# Stepwise mutation of a nanobody against a bacterial tyrosine phosphatase domain protein

The target was a bacterial tyrosine specific protein phosphatases domain-containing protein.

Target sequence: MRGKWAEGIQPRGLIWIVKDRLAVCERPGGYGPQHRKVRRVEELIWIRRNDFKRVISIIPAPHNLHNYEEFDIDYVHRPVAQDAHLNTVLSVLYSDLNKLIKNGEKLLLHHEEVGDTVGGAMAGYLVWNGFIDTVPEAVTKMEKTLQRVIGPNGREIAAASQNLPTPEEMIAQEEERLAELEASQAEEQVLE

Starting nanobody (VHH, numbered sequentially along the chain): AVQLQASGGGFVQPGGSLRLSCAASGFTFSNYAMGWFRQAPGKEREFVSAISSSGGSTYYADSVKGRFTISRDNSKNTVYLQMNSLRAEDTATYYCAASEFQLADDLFARIYTYWGQGTQVTVSS

Folding the sequences together gives this model.
Amino acid sequence: MRGKWAEGIQPRGLIWIVKDRLAVCERPGGYGPQHRKVRRVEELIWIRRNDFKRVISIIPAPHNLHNYEEFDIDYVHRPVAQDAHLNTVLSVLYSDLNKLIKNGEKLLLHHEEVGDTVGGAMAGYLVWNGFIDTVPEAVTKMEKTLQRVIGPNGREIAAASQNLPTPEEMIAQEEERLAELEASQAEEQVLE
Amino acid sequence: AVQLQASGGGFVQPGGSLRLSCAASGFTFSNYAMGWFRQAPGKEREFVSAISSSGGSTYYADSVKGRFTISRDNSKNTVYLQMNSLRAEDTATYYCAASEFQLADDLFARIYTYWGQGTQVTVSS
């Protein structure tokens, strides 16, 4: 039993989107009524041993995020849902992915299942970066990569990617935000 | 500045071998996937081979599988293409390219940010 715990078990549905840098998977431990604490522990051990620097949860609810902390796994929560926040969340998510990948981080992104939300979000990521010209082409690629159909929810998420600030605009916005923060911190320090 | 310097091309008879090298500078080489492309006169640039940033995954165009081998040495910031059993149709300018992104099963030139100047390979009797 210690050998299994020492090595862990790969999360279900693990598929690489960007080789050596970004994989997607099912929620560690399973989803819905099939979720098992023992399986979750085994899969978190595997994530740790396979040097995934950061886990990105796109599940709208923040359930079980503290488990990543218990295993010394860095995590980010970017709730992707068809609501008023979708465009803001996607633009932050995609910017995070690019920044972290360019820094050499190995990332694991999950929802409950590798389904419409994951497929749509990843198809949108390809379009947003300009790797694929159109949403229908990107959806077709993701259906092939994930070996499943992407339904209306996923297609709507992918389409939203066309209405986001460009990667260059997001970089410029972040640089401006950091410069303002540094100026504010320097001003505060002088007043003390 | 980013530089990709391809070398090792030349003239070779059919059935011969060549080893191309591409030395990289100006970026953290171990963070980048590397690819080889080629372009013959009057033809579009085509994918030849790619290797992931870690070296753990390699990809080949059907036309070169079994004859060409891609490898990398991250300590020397260099990617290699060993080309065996060369044919006349392999005659082209060979370009190395670099990207932070390598998609799982489709290799598009658009994902490659940096391009080398190329090295000429000529296969002729």

All structures and effects on binding were predicted computationally rather than measured.

## Step 1. N31S

The mutation N31S shortened Asn31 in the binder's CDR1, which rested against target Gly104. Predicted binding was reduced, and the starting design remained the current lead. The variant could not be placed reliably on the target; serine may be too short to preserve the contact.

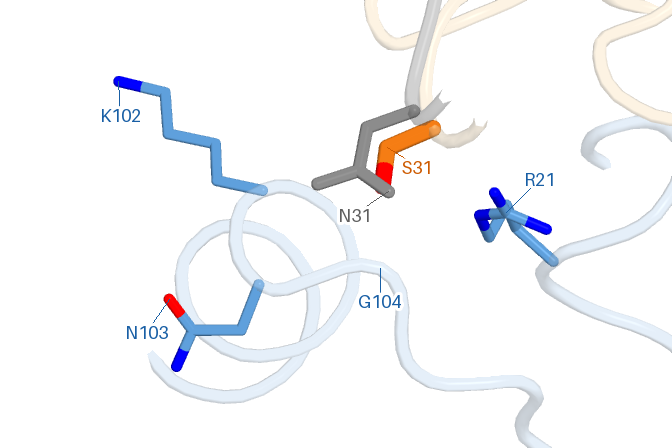
N31S near target Arg21 and Gly104, with the old side chain in gray, the new one in orange and target residues in blue. In every panel, a dashed line is a polar contact in that particular model; only those that persist from model to model count as bonds in the text.

## Step 2. D105S

In CDR3, D105S replaced an aspartate that formed a salt bridge with target Lys141 and a hydrogen bond with Thr145. The modelled interface deteriorated, and Asp105 was kept. No dependable binding mode emerged, plausibly because a neutral serine cannot supply the charge that pairs with the lysine.

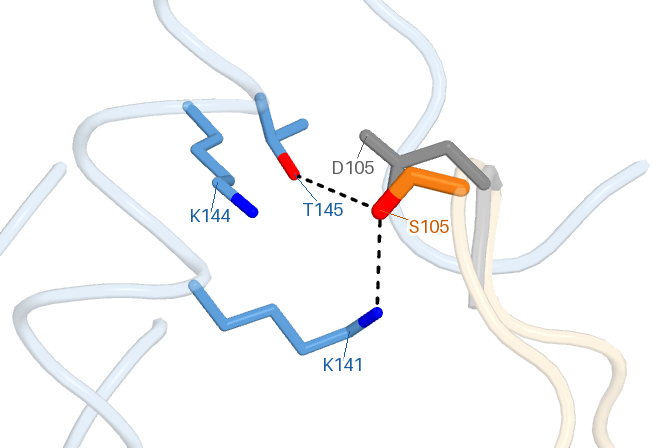
D105S beside target Lys141, Lys144 and Thr145.

## Step 3. Y59R

Tyr59 in CDR2, which only grazed target Lys19, was changed to arginine. Y59R was predicted to weaken binding and was dropped. The position of the variant was uncertain, but a positive charge brought near Lys19 could have been repelled.

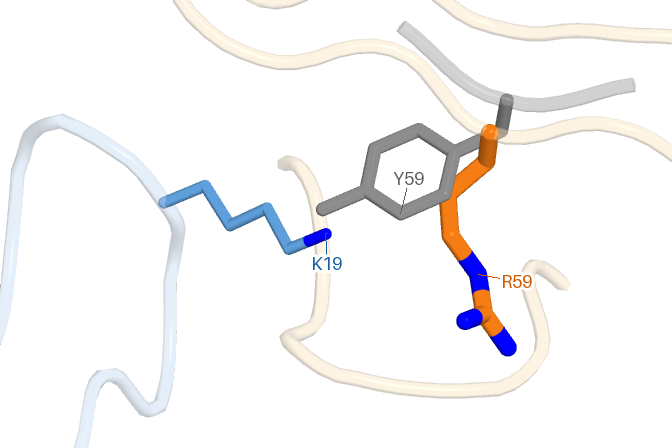
Y59R with target Lys19.

## Step 4. S52Y

S52Y put an aromatic ring in place of a CDR2 serine that hydrogen-bonded to target Asp20. Predicted binding fell, so the current lead stood. The model gave no convincing arrangement of the complex. Tyrosine retains a hydroxyl but carries it much farther from the backbone, probably too far to reproduce the serine's bond.

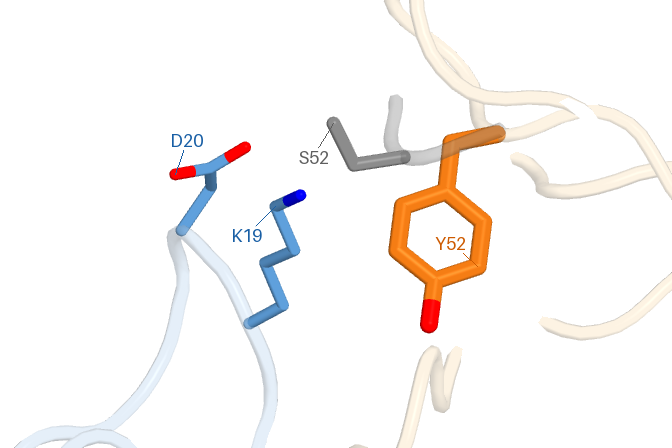
S52Y next to target Lys19 and Asp20.

## Step 5. R110K

Arg110 in CDR3, the salt-bridge partner of target Asp133, was exchanged for lysine. Predicted binding was essentially unchanged, and R110K was not carried forward. Lys110 kept the salt bridge, although binder Ser53 lost its backbone hydrogen bond to target Asp20. Either positive side chain appeared able to serve here.

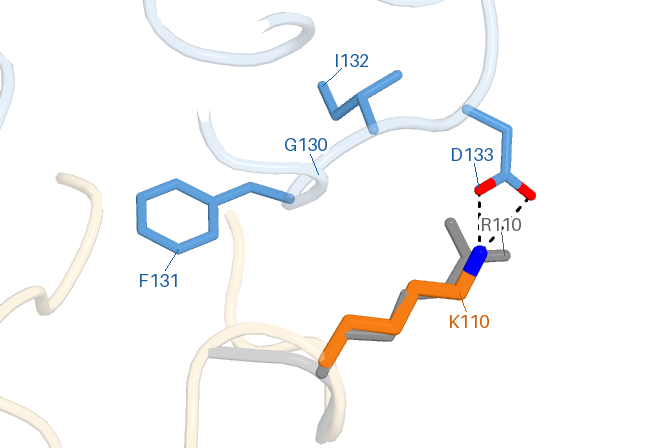
R110K alongside target Phe131, Ile132 and Asp133.

## Step 6. F101L

F101L altered a CDR3 phenylalanine nestled among target Val18, Asn98, Ile101, Lys102 and Phe131. The mutation was predicted to diminish binding and was discarded. No reliable pose was obtained. Leucine is also hydrophobic, but it probably fills this largely nonpolar site less completely than a broad aromatic ring.

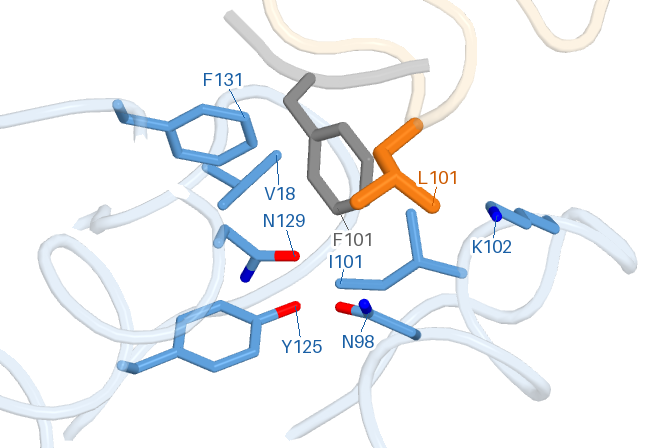
F101L laid onto the earlier design's pose, among target residues including Val18, Asn98, Ile101, Lys102 and Phe131.

## Step 7. N31L/R110K

N31L/R110K changed both the CDR1 residue lying against target Gly104 and the CDR3 residue paired with target Asp133. The modelled interface was about as favorable as before, and neither mutation was adopted. Leu31 still touched Gly104 and Lys110 held the salt bridge, while binder Ser30 and Ser53 lost their backbone hydrogen bonds to target Arg21 and Asp20, respectively. Together with steps 1 and 5, this suggested that size matters more than polarity at position 31.

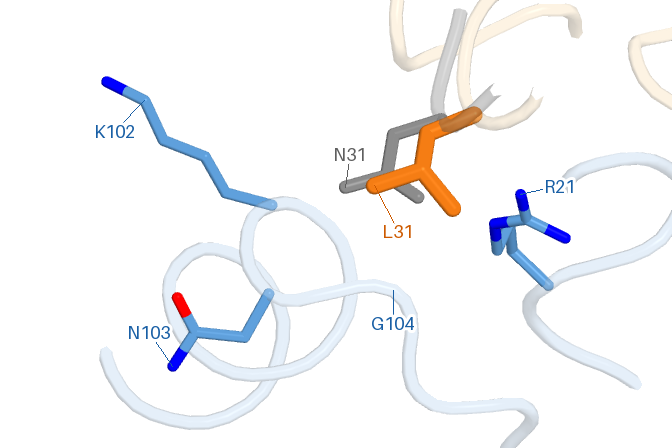
N31L near target Arg21, Lys102, Asn103 and Gly104.

## Step 8. E100H

Glu100 in CDR3 lay against target Lys102 without forming a salt bridge, and E100H replaced it with histidine. The modelled interface improved, making this variant the current lead. His100 preserved the packing and added a hydrogen bond to the Lys102 backbone, while binder Gln102 gained packing against target Lys19. Unlike a charged glutamate, histidine can donate a hydrogen bond, which may explain why it suited this site better despite the neighboring lysine.

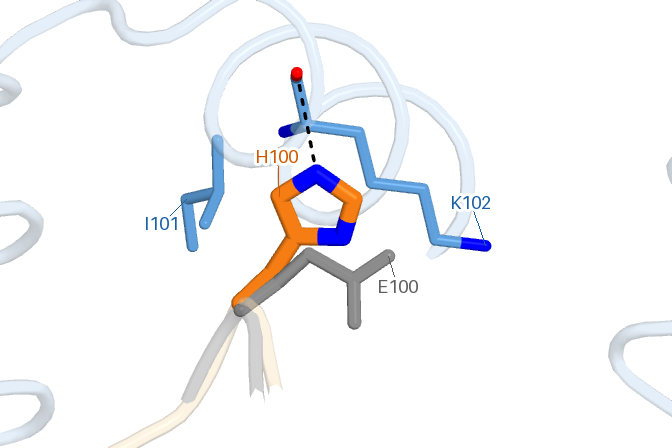
E100H beside target Ile101 and Lys102.

## Step 9. A33Y

A33Y enlarged a CDR1 alanine that had no persistent contact with the target. Predicted binding was sharply reduced, and Ala33 was retained. The variant could not be positioned with confidence. The ring may have crowded the neighboring binder loops or the target, although no contacts were available to confirm this.

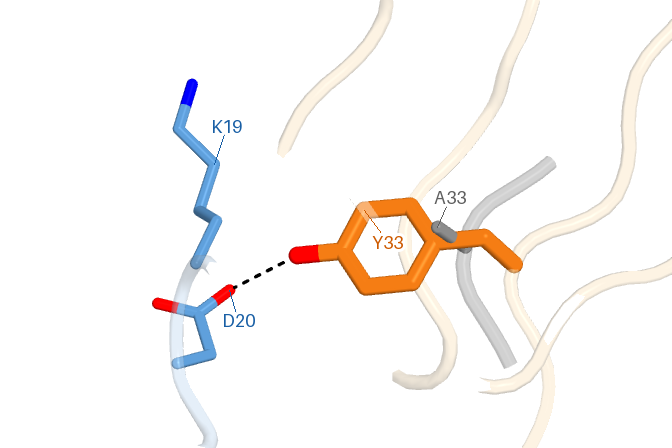
A33Y with target Lys19 and Asp20.

## Step 10. S53R

In the current lead, Ser53 of CDR2 hydrogen-bonded to target Asp20 through its backbone, and to Asp20 and Arg21 through its side chain. With S53R, the modelled interface deteriorated severely, and the mutation was rejected. No trustworthy pose resulted. Arginine might in principle pair with Asp20, but its length probably disrupted the short-range bonds, and Arg21 may have repelled it.

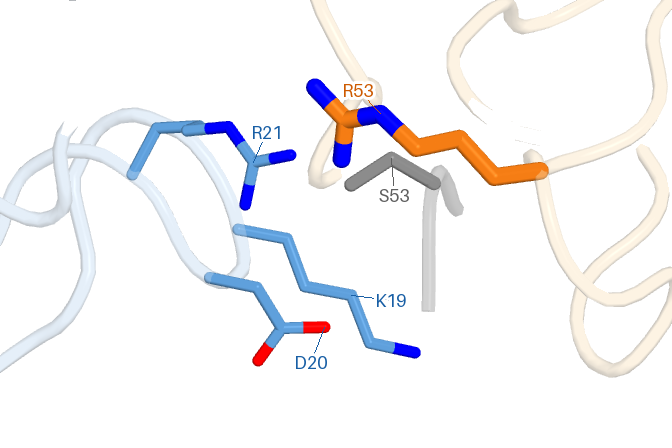
S53R next to target Lys19, Asp20 and Arg21.

## Step 11. Q102L

Q102L replaced a CDR3 glutamine that leaned on target Lys19 and shared a backbone-to-backbone hydrogen bond with it. The mutation was predicted to strengthen binding and joined E100H in the current lead. Leu102 made the same contacts, so these alone did not explain the gain. A nonpolar side chain may sit more favorably along the hydrocarbon portion of the lysine, and it costs less to remove from water than an amide.

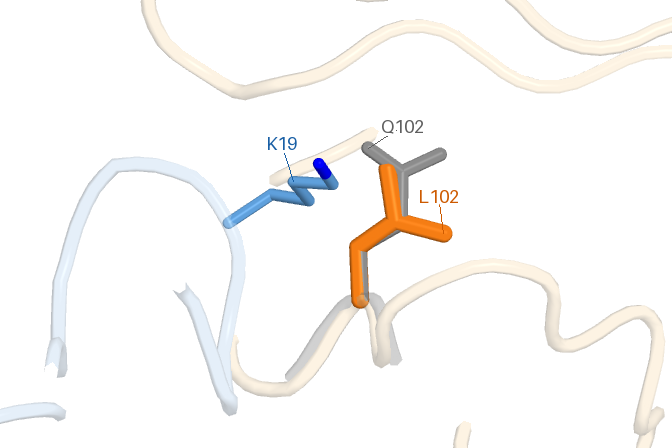
Q102L with target Lys19.

## Step 12. S53L

S53L removed the CDR2 hydroxyl that bonded to target Asp20 and Arg21. Predicted binding was reduced, leaving the current lead in place. Leu53 touched both residues but hydrogen-bonded to neither. Binder Asn31 gained a hydrogen bond to Arg21, whereas the bonds from the Ser30 backbone to Arg21 and from His100 to the target Lys102 backbone disappeared. Because an uncharged replacement also fared poorly, the position seemed to need serine's small size or its hydroxyl.

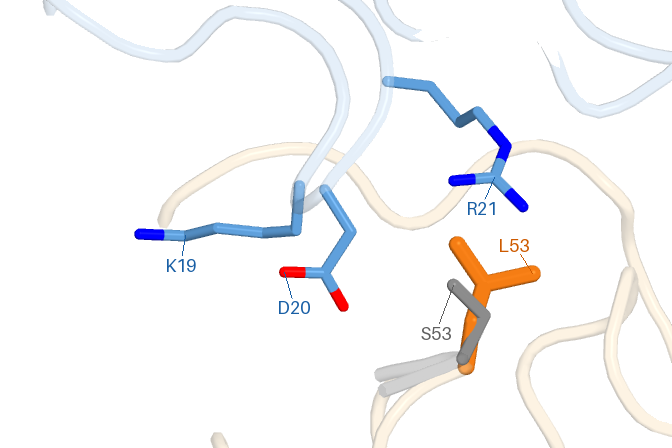
S53L beside target Lys19, Asp20 and Arg21.

## Step 13. A33Y

A33Y was applied to the lead that now included Q102L, in which Ala33 still made no steady target contact. It was predicted to weaken binding greatly and was set aside. As in step 9, no clear binding mode was found, consistent with a lack of room that Q102L did not relieve.

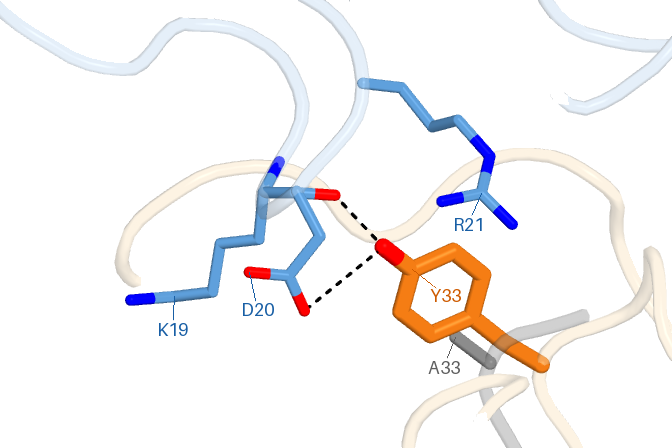
A33Y near target Lys19, Asp20 and Arg21.

## Step 14. A33Y/L107I

A33Y/L107I combined the CDR1 tyrosine with an isoleucine in CDR3, at positions where neither original residue consistently touched the target. The modelled interface deteriorated markedly, and both mutations were dropped. The arrangement of the complex was again uncertain. Since A33Y alone had a similar effect, it was the likely cause, and the effect of L107I remained unknown.

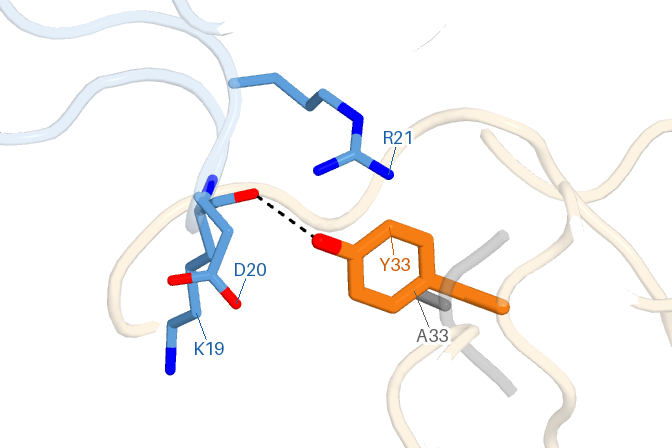
A33Y from the double mutant, with target Lys19, Asp20 and Arg21.

## Step 15. A109E/Y112F

A109E/Y112F added a negative charge and removed a hydroxyl in CDR3, where neither Ala109 nor Tyr112 had a lasting target contact. The pair was predicted to boost binding and entered the current lead. Neither new residue engaged the target steadily. Elsewhere, binder Leu107 settled against target Ile132, and Asp105 regained its salt bridge to target Lys141, which had lapsed in the preceding lead. The backbone hydrogen bond between binder Ala104 and target Ile17 was lost. These shifts suggested an indirect effect on the shape of CDR3, which could not be assigned to either mutation alone.

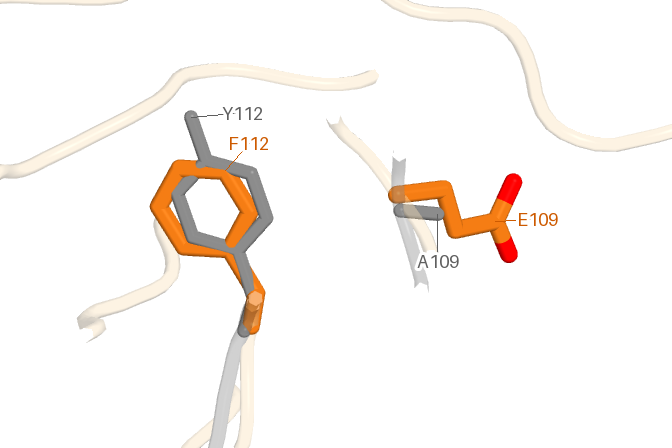
A109E/Y112F, with no target residue close enough to be drawn.

## Step 16. S30T/S53K

S30T/S53K changed Ser30 in CDR1, whose backbone bonded to target Arg21, and Ser53 in CDR2, which bonded to Asp20 and Arg21. Predicted binding dropped steeply, and the current lead was kept. Thr30 only brushed Arg21, while Lys53 lay against Asp20 and Arg21 without hydrogen bonds, its charge close to that of the arginine.

The Asp105 salt bridge was lost, as was the packing of binder Asn31 on target Gly104 and of Leu107 on target Ile132. Binder Tyr59, Ala104 and Asp106 gained contacts with target Lys19, Ile17 and Lys141, respectively. Lost hydrogen bonds and repulsion at position 53 would fit the earlier steps, but a contribution from S30T could not be excluded.

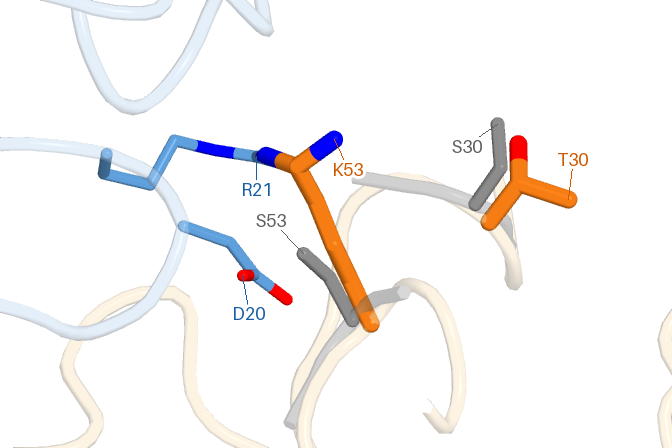
S30T/S53K with target Asp20 and Arg21.

## Step 17. S52Q

S52Q substituted a longer polar side chain for the CDR2 serine bonded to target Asp20. The mutation was predicted to diminish binding and was not retained. Gln52 rested on Asp20 and hydrogen-bonded to the target Lys19 backbone instead. Binder Tyr59 and Ala104 gained contacts with target Lys19 and Ile17, but binder Ser30 and Ser53 lost their backbone hydrogen bonds and Asn31 left target Gly104. As with S52Y, a larger residue seemed unable to match serine's geometry, even though it could form hydrogen bonds.

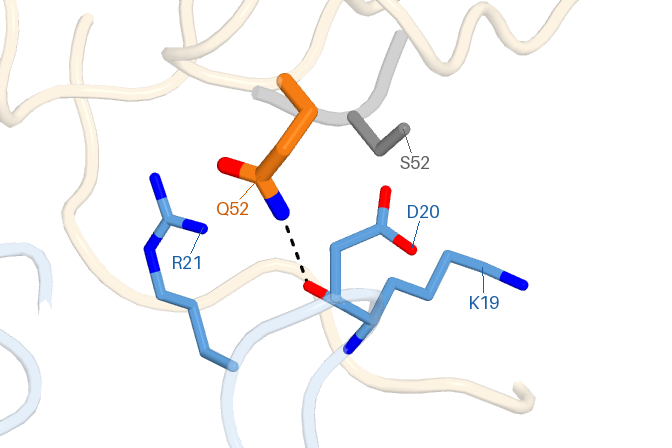
S52Q beside target Lys19, Asp20 and Arg21.

## Final design and target preferences

The best design overall carried E100H/Q102L/A109E/Y112F. Its predicted binding was greatly improved over the start, and its interface was modelled with moderate confidence.

Final sequence: AVQLQASGGGFVQPGGSLRLSCAASGFTFSNYAMGWFRQAPGKEREFVSAISSSGGSTYYADSVKGRFTISRDNSKNTVYLQMNSLRAEDTATYYCAASHFLLADDLFERIFTYWGQGTQVTVSS

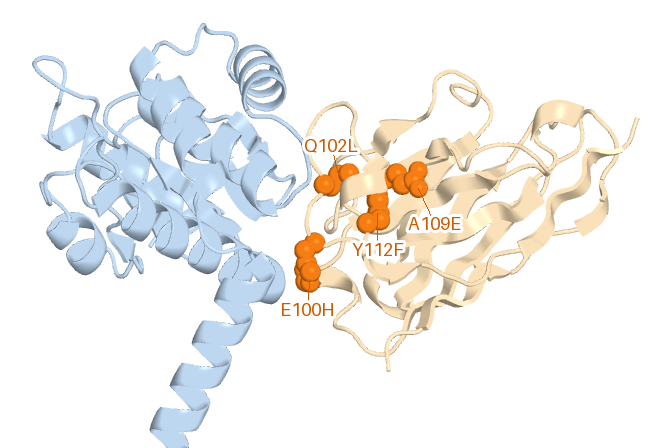
The final complex, with the target in pale blue, the binder in pale orange and the side chains of E100H/Q102L/A109E/Y112F as orange spheres.

The predictions favored a hydrophobic CDR3 built around an aromatic Phe101, seated among target Val18, Ile101 and Phe131. Binder Leu103, Leu107 and Ile111 extended this surface over target Leu126, Phe131 and Ile132, and Leu102 lay along target Lys19. Histidine was preferred to glutamate at position 100, although only its packing on target Lys102 persisted in the final model. Complementary charges flanked this core: an acidic residue at 105 for target Lys141, and arginine or lysine at 110 for target Asp133. Glu109 and Phe112 were favored as a pair, apparently acting indirectly.

At the target's Asp20 and Arg21, the predictions favored small hydrogen-bonding residues, supplied by binder Ser52, Ser53 and Ser54. They disfavored larger side chains at binder positions 52 and 53, especially a positive one at 53, as well as tyrosine at 33, arginine at 59, leucine at 101, and serine at 31 or 105.